# Fitting a nanobody to a mixed surface on chorismate mutase

A surface that mixes hydrocarbon with charge poses a double problem: a binder must cover the nonpolar side chains without stranding the charged ones away from water. The site studied here, on chorismate mutase from Paracoccus subflavus, was such a surface, built from helices and adjoining loop residues.

Target sequence: MNTLRAHIDALDEQVIGLLAQRHALIARAAQIKKQIGLPARIDDRVEEVVANAGRHAALRGLDRTLIENIWRQLVEAAIAQEDRYLNGDRP

Starting nanobody: DVQLVESGGGLVQPGGSLRLSCAASGDISRALFVGWYRQAPGKQRELVATIDDRGYTYYADSVKGRFTISRDNAKNTVYLQMNSLRPEDTAVYYCNAFLLINIDKNVSYWGQGTLVTVSS

The predicted pose of the binder on its target:
């Protein structure tokens, strides 16, 4: 049991590392959107990102609904991150 | 390098239509965004419409439902169909191509502009 838990913990750390990489790319996307004049939220793109995550989940035998719910939360956090940058807010 | 040449501008009455074309001399199929901007006298240049490399479009609120952006990669050309034109649409319209060289570097190419005048 403890060895199994250690393996799960290690995988969770790798997942967090990938999410950190995703977060950095969102910061770059915000820079590009500012240069172009685009808003943070583009509704068709939001739905595409969530659907893609769900499709990949289904292909790998994961619960599609669960993954889509998680990804929707990640996408909303990303939009908030981009909005703060596009509006020029500082802490 | 990419050179962009706009055409199709002119004088038109309110409620009329114009179609702007942006012909590229270089391959713009790799552009992350291609778009139209406009600048009215005494105002800042503003985004009108974009189309990305996946075909997703964005329109400024002031032109939604009246303007349509499209691209023809075979002709290396981007179009802006402008319907139901209003006097406030009067501006110089610029084509822009935004290319991402790599994750950290980008380049923009701009056309010379084409004048659209909407007047009765």

Numbering is sequential along each chain and follows no antibody scheme. All structures and effects were computed, and none was measured by experiment.

At the start, the binder's CDR1 lay against target I32, I36 and L38, and its framework met the target's I36–L38 stretch. CDR2 extended from target L38 to E48, while CDR3 reached from target L25 to I36. Each trial was made on the best design so far, the current lead, and compared with it.

## Trial 1: R54T, Y58W and N106E

Binder R54 formed a salt bridge with target E48, close to the like-charged R45. Y58 rested on target L38 and P39, and N106 hydrogen-bonded to target R28 and Q35. The predicted verdict on R54T, Y58W and N106E was strongly detrimental. No reliable complex emerged, leaving no contacts from which to assign blame.

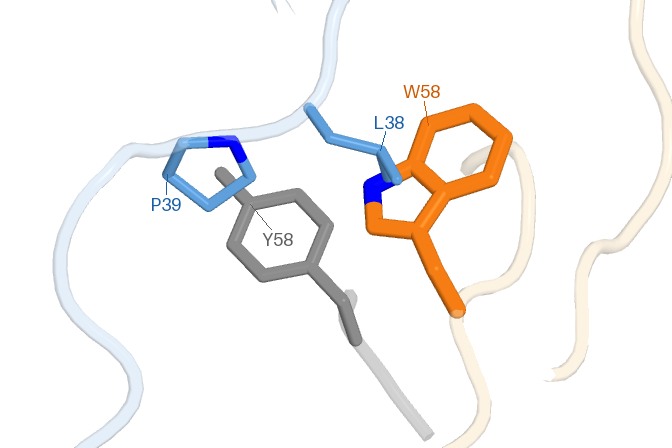
Y58W beside target L38 and P39, with the old side chain gray, the new one orange and target residues blue. Dashes in these pictures mark polar contacts in a single prediction; the description keeps to bonds found in a majority of the models.

## Trial 2: F33Y, Y56A and N106E

F33 lay against target I36 and L38. Y56 touched target D44 and E48, hydrogen-bonding to the latter, and N106 bonded to target R28 and Q35. Introduced together, F33Y, Y56A and N106E improved predicted affinity, giving a new lead.

Y33 added target I32 to its contacts, while A56 only grazed target D44. E106 kept the bond to target Q35 and formed a salt bridge with R28. Wider packing and charge pairing may have outweighed the lost tyrosine contacts, though no edit was isolated.

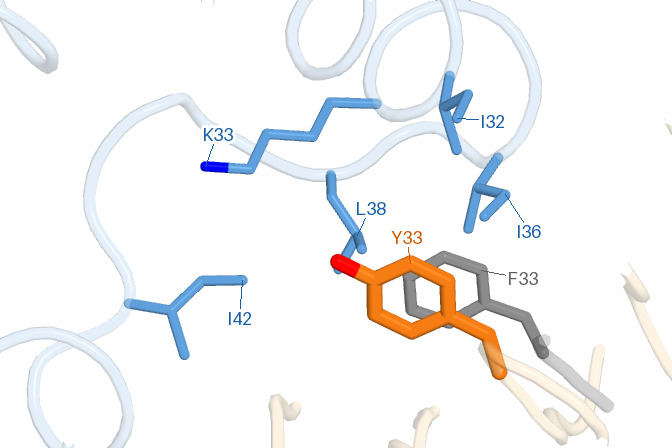
F33Y with target I32, I36 and L38.

## Trial 3: F98Y, L100I and E106V

F98 covered target I32, Q35 and I36, L100 touched target I32, and E106 engaged target R28 and Q35. The computed consequence of F98Y, L100I and E106V was much weaker binding. The variant could not be placed with confidence. Valine cannot form a salt bridge, and a hydroxyl at 98 may have suited its nonpolar surroundings poorly.

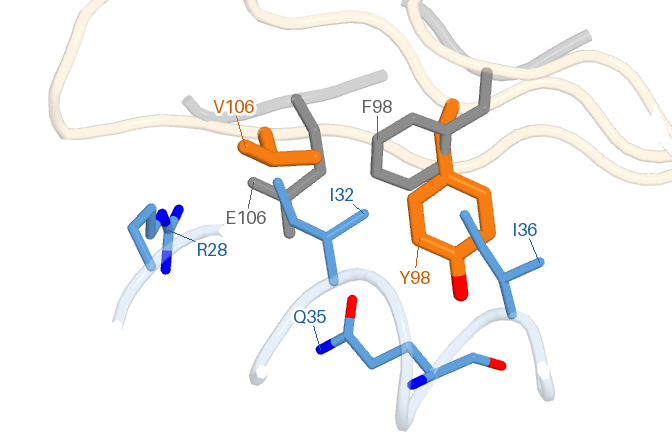
F98Y and E106V with target R28, I32, Q35 and I36.

## Trial 4: A56G, T57I and Y58S

A56 brushed target D44, T57 brushed target I42 and D44, and Y58 rested on target L38 and P39. The A56G, T57I and Y58S variant was predicted to bind less well.

The binder shifted. S58 touched target L38 and bonded to the G37 backbone, while G56 and I57 made only glancing contacts. Binder D52 gained a salt bridge to target K33, but framework Y37 and L47 lost their hold on the target's I36–L38 stretch. Removing the ring at 58 may have loosened the original seating.

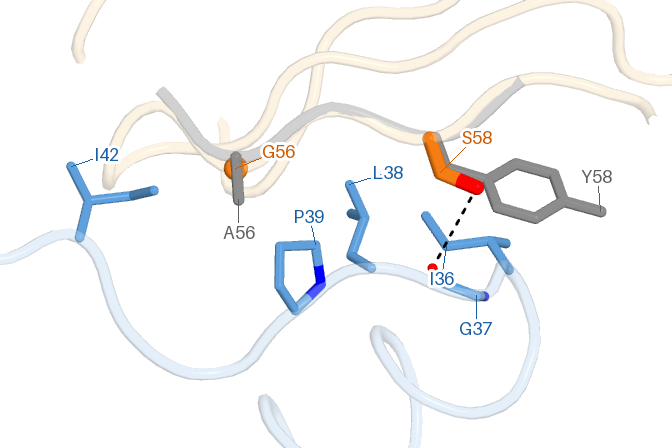
Y58S and A56G near target G37, L38, P39 and I42, with the old binder laid onto the new pose.

## Trial 5: Y33D and Y58P

Y33 spanned target I32, I36 and L38, and Y58 lay on target L38 and P39. With Y33D and Y58P, predicted affinity was severely compromised. No dependable pose was found, plausibly because two rings had left the nonpolar patch and a carboxylate now faced it.

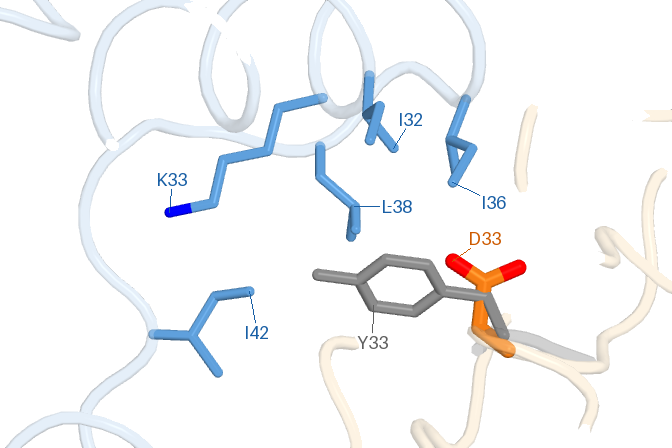
Y33D laid onto the earlier pose, with target I32, I36 and L38.

## Trial 6: Y33I and F98I

Y33 and F98 both pressed on target I32 and I36, with Y33 also reaching L38 and F98 reaching Q35. The expected consequence of Y33I and F98I was greatly weakened binding. The complex was left undefined. Isoleucine is hydrophobic, so the loss suggested that the shape or reach of at least one ring mattered.

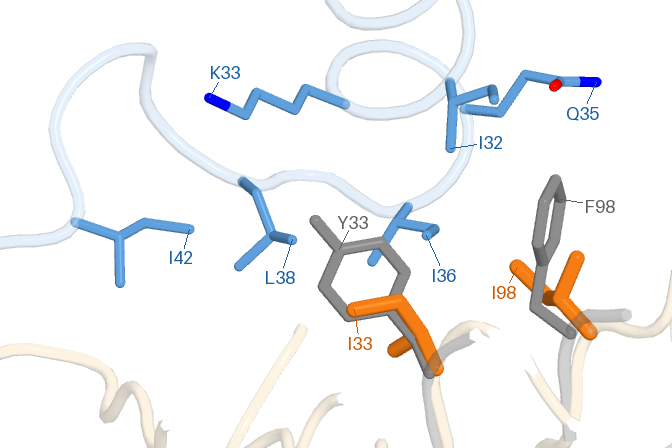
Y33I and F98I laid onto the earlier pose, with target I32, Q35, I36 and L38.

## Trial 7: R30D and Y58W

R30 had no lasting contact with the target, whereas Y58 sat on target L38 and P39. The predicted verdict on R30D and Y58W was beneficial, and the variant became the current lead.

D30 likewise made no stable contact. W58 extended its packing to target I42, and binder L47 gained target I36. The broader indole was the likelier contributor, although an indirect effect of the charge reversal remained possible.

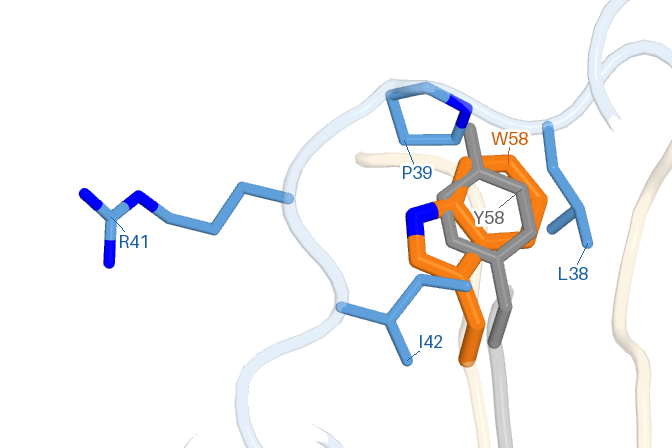
Y58W with target L38, P39 and I42.

## Trial 8: T57R

In the current lead, T57 hydrogen-bonded to target D44 through both backbone and side chain. Introduced alone, T57R improved predicted affinity and was carried forward. R57 retained only the backbone bond, so the contacts did not explain the gain. A general attraction to the nearby target carboxylate was conceivable, but no salt bridge appeared.

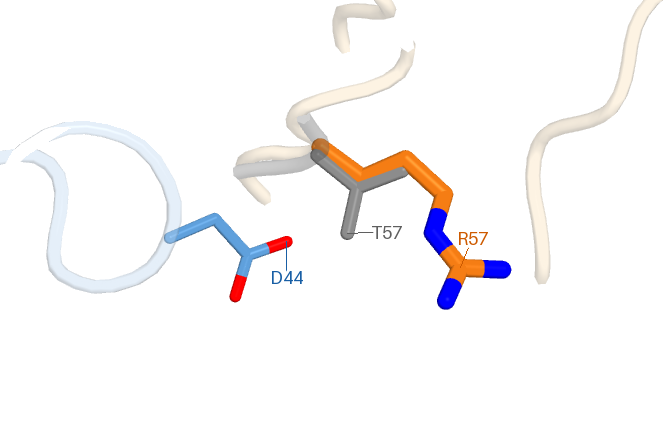
T57R beside target D44.

## Trial 9: Y33W

Y33 still spanned target I32, I36 and L38. The computed consequence of Y33W was a steep loss of binding, with no trustworthy pose. This single edit showed that aromatic character was not sufficient here; the indole was probably too bulky for the space.

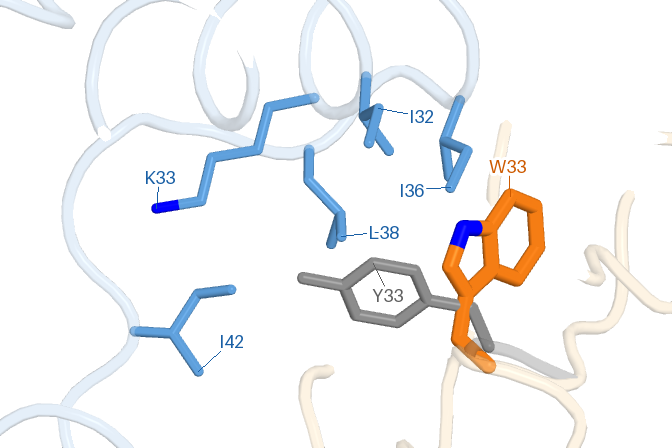
Y33W laid onto the earlier pose, with target I32, I36 and L38.

## Trial 10: A56R and L100R

A56 now packed against target D44, and L100 against target I32. The A56R and L100R variant was predicted to be far poorer.

R56 formed a salt bridge with target E48 but pressed against the positive R45, while R100 lay near target R28. Binder L32 and L47 lost their packing on target I32 and I36, respectively. Repulsion and lost nonpolar contact probably outweighed the new ion pair.

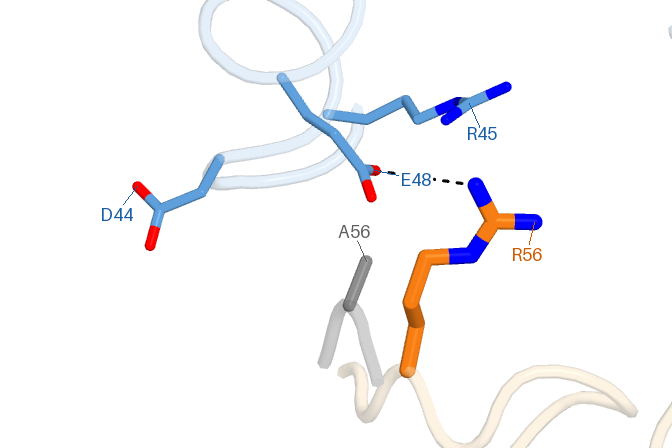
A56R with target D44, R45 and E48.

## Trial 11: A56H and W58L

A56 adjoined target D44, and W58 covered target L38, P39 and I42. With A56H and W58L, modelled affinity fell sharply, and no credible complex formed. Leucine may have covered too little of the target loop, or histidine may have crowded its neighbours.

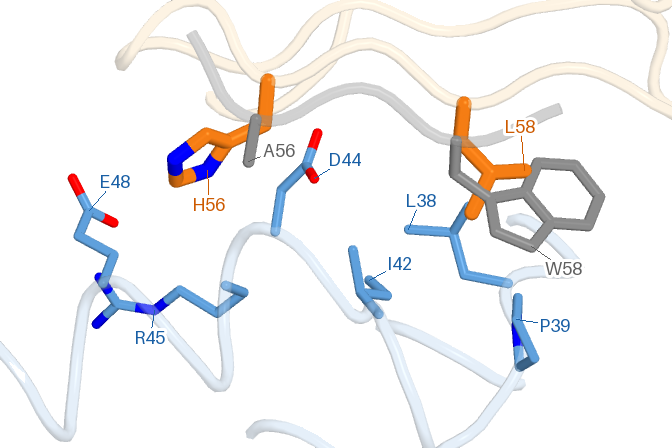
W58L and A56H with target L38, P39, I42 and D44.

## Trial 12: Y33R, F98Y and L100Y

Y33, F98 and L100 converged on target I32; both rings also touched I36, and Y33 reached L38. The predicted consequence of Y33R, F98Y and L100Y was much weaker binding. The binder's position was unresolved, perhaps because this nonpolar cluster could not accommodate the added charge, hydroxyls and bulk.

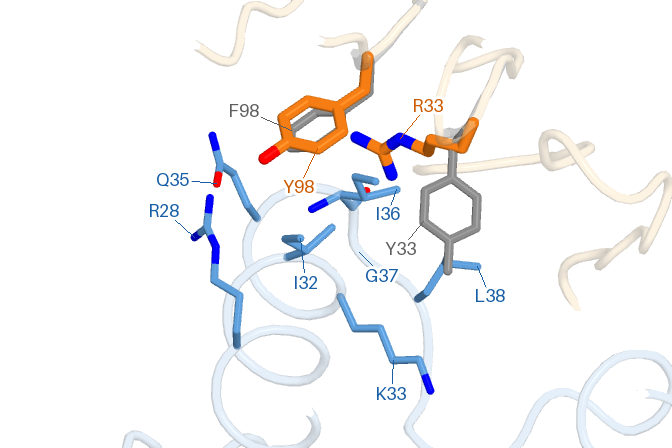
Y33R and F98Y laid onto the earlier pose, with target I32, I36 and L38.

## Trial 13: L32Y, D52S and R54T

Binder L32 touched target I32, and D52 sat near the like-charged target E48. R54 formed a salt bridge with E48 but lay close to target R45. The computed verdict on L32Y, D52S and R54T was favorable, making this the current lead.

Y32 kept the contact with target I32, S52 had no persistent partner, and T54 packed against and hydrogen-bonded to target E48. Binder Y37 lost its packing on target I36. Relief of both repulsions may have repaid the lost salt bridge, though the edits were not separated.

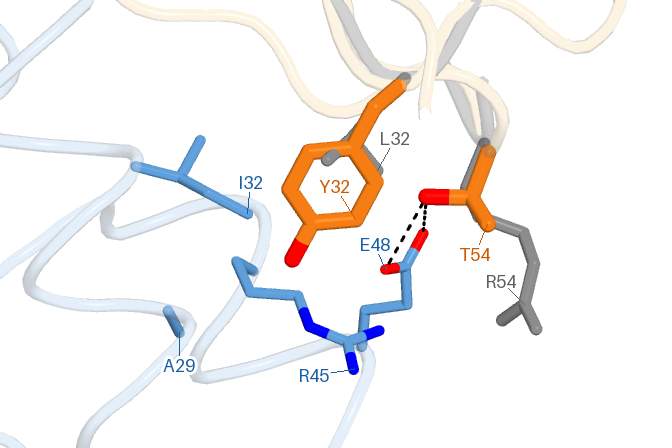
R54T and L32Y with target I32, R45 and E48.

## Trial 14: L100R and I103L

L100 touched target I32, while I103 lay on target L25 and bonded through its backbone to R28. Introduced together, L100R and I103L severely compromised predicted affinity.

R100 found no stable partner, L103 merely skimmed target R28, and binder E106 lost its bond to target Q35. CDR3 appeared to have loosened its grip, through either edit or both.

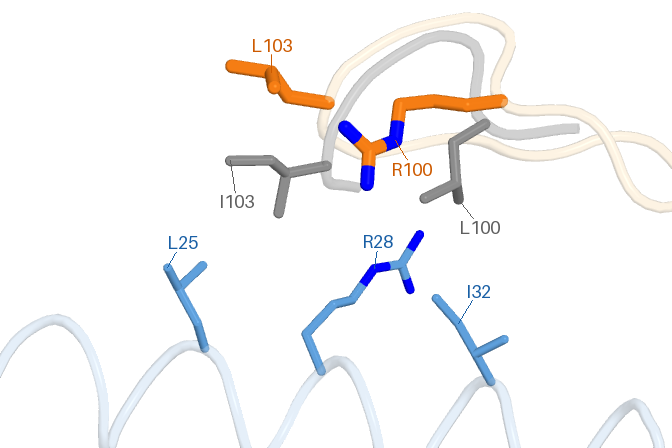
L100R and I103L with target L25, R28 and I32.

## Trial 15: T54E, A56Y and R57A

T54 bonded to target E48, A56 packed against target D44 and R45, and the R57 backbone bonded to D44. The expected consequence of T54E, A56Y and R57A was greatly weakened binding.

E54 formed a salt bridge with target R45, and Y56 bonded to target E48. However, A57 lost the link to target D44, and binder T50 left target L38. These losses suggested a displaced CDR2, for which the new bonds did not compensate.

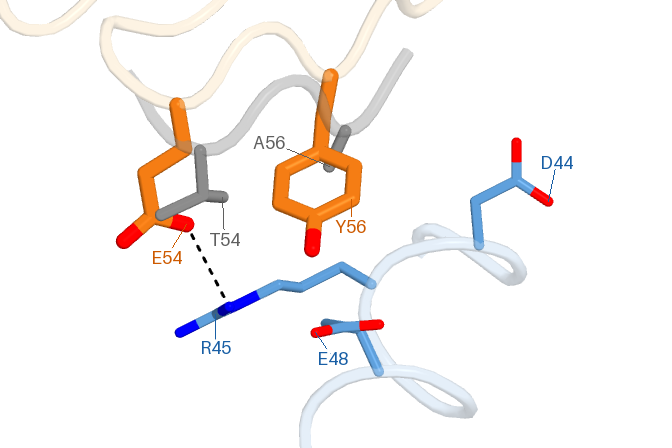
A56Y and T54E with target D44, R45 and E48.

## Trial 16: Y33L, R57K and I103L

Y33 covered target I32, I36 and L38, R57 bonded to target D44, and I103 met target L25 and R28. The predicted verdict on Y33L, R57K and I103L was strongly detrimental. No convincing pose remained. Losing the ring at 33 was a plausible cause, though I103L had also accompanied an earlier large loss.

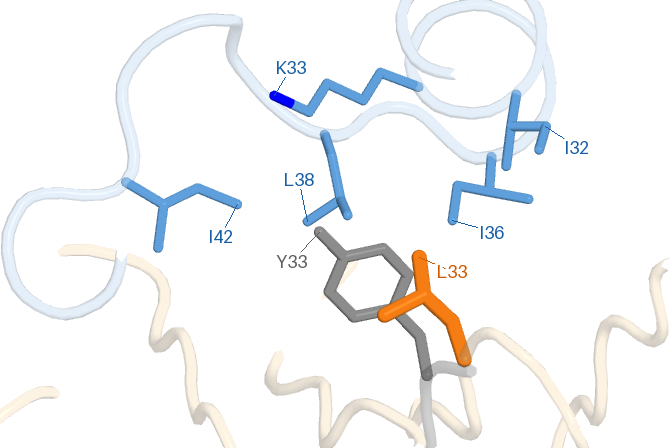
Y33L with target I32, I36 and L38.

## Trial 17: R57K

R57 held target D44 through its backbone. With R57K alone, predicted affinity was essentially conserved, and the current lead stayed. K57 preserved both that bond and the positive charge, suggesting that the guanidinium group was dispensable and that the preceding loss arose from Y33L, I103L or both.

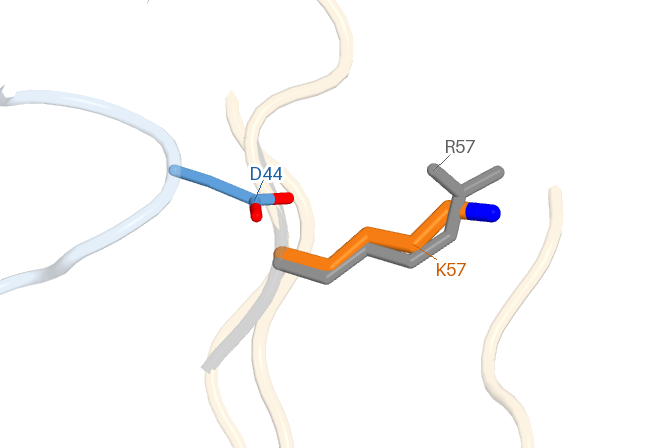
R57K beside target D44.

## The resulting design

The best design came from trial 13 and carried R30D, L32Y, F33Y, D52S, R54T, Y56A, T57R, Y58W and N106E. Its interface was confidently modelled, and its predicted binding was far better than at the start. It included all three edits rejected together in trial 1, a reminder that an edit's effect can depend on its context.

Final sequence: DVQLVESGGGLVQPGGSLRLSCAASGDISDAYYVGWYRQAPGKQRELVATISDTGARWYADSVKGRFTISRDNAKNTVYLQMNSLRPEDTAVYYCNAFLLINIDKEVSYWGQGTLVTVSS

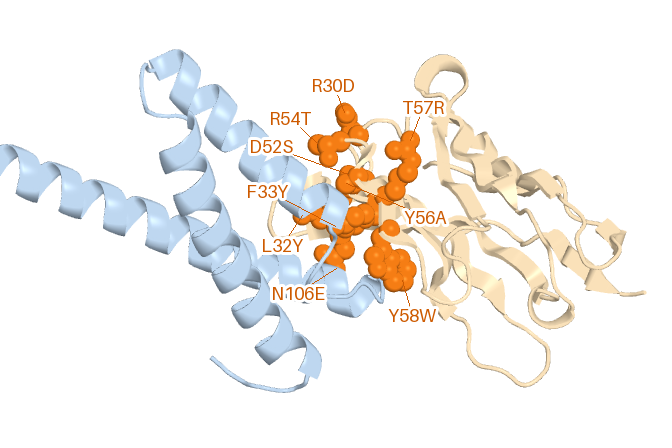
The final complex, with the target pale blue, the binder pale orange and side chains that differ from the start as orange spheres.

## What this target wants from a binder

The predictions favored close coverage of target I32, I36 and L38, with tyrosine at binder position 33, phenylalanine at 98 and leucine at 100, supported by Y32 and framework Y37 and L47. They favored tryptophan at 58 over target L38, P39 and I42, and isoleucine at 103 against target L25.

At the polar edges, they favored glutamate at 106 for target R28 and Q35, and small neutral residues at 52, 54 and 56 near target D44, R45 and E48. Position 57 bonded to target D44 through its backbone and accepted arginine or lysine.

They disfavored tryptophan at 33 and, on evidence from combined edits, loss of the rings at 33, 58 or 98, arginine at 100 and renewed bulk at 56. A new salt bridge did not rescue designs that gave up established packing.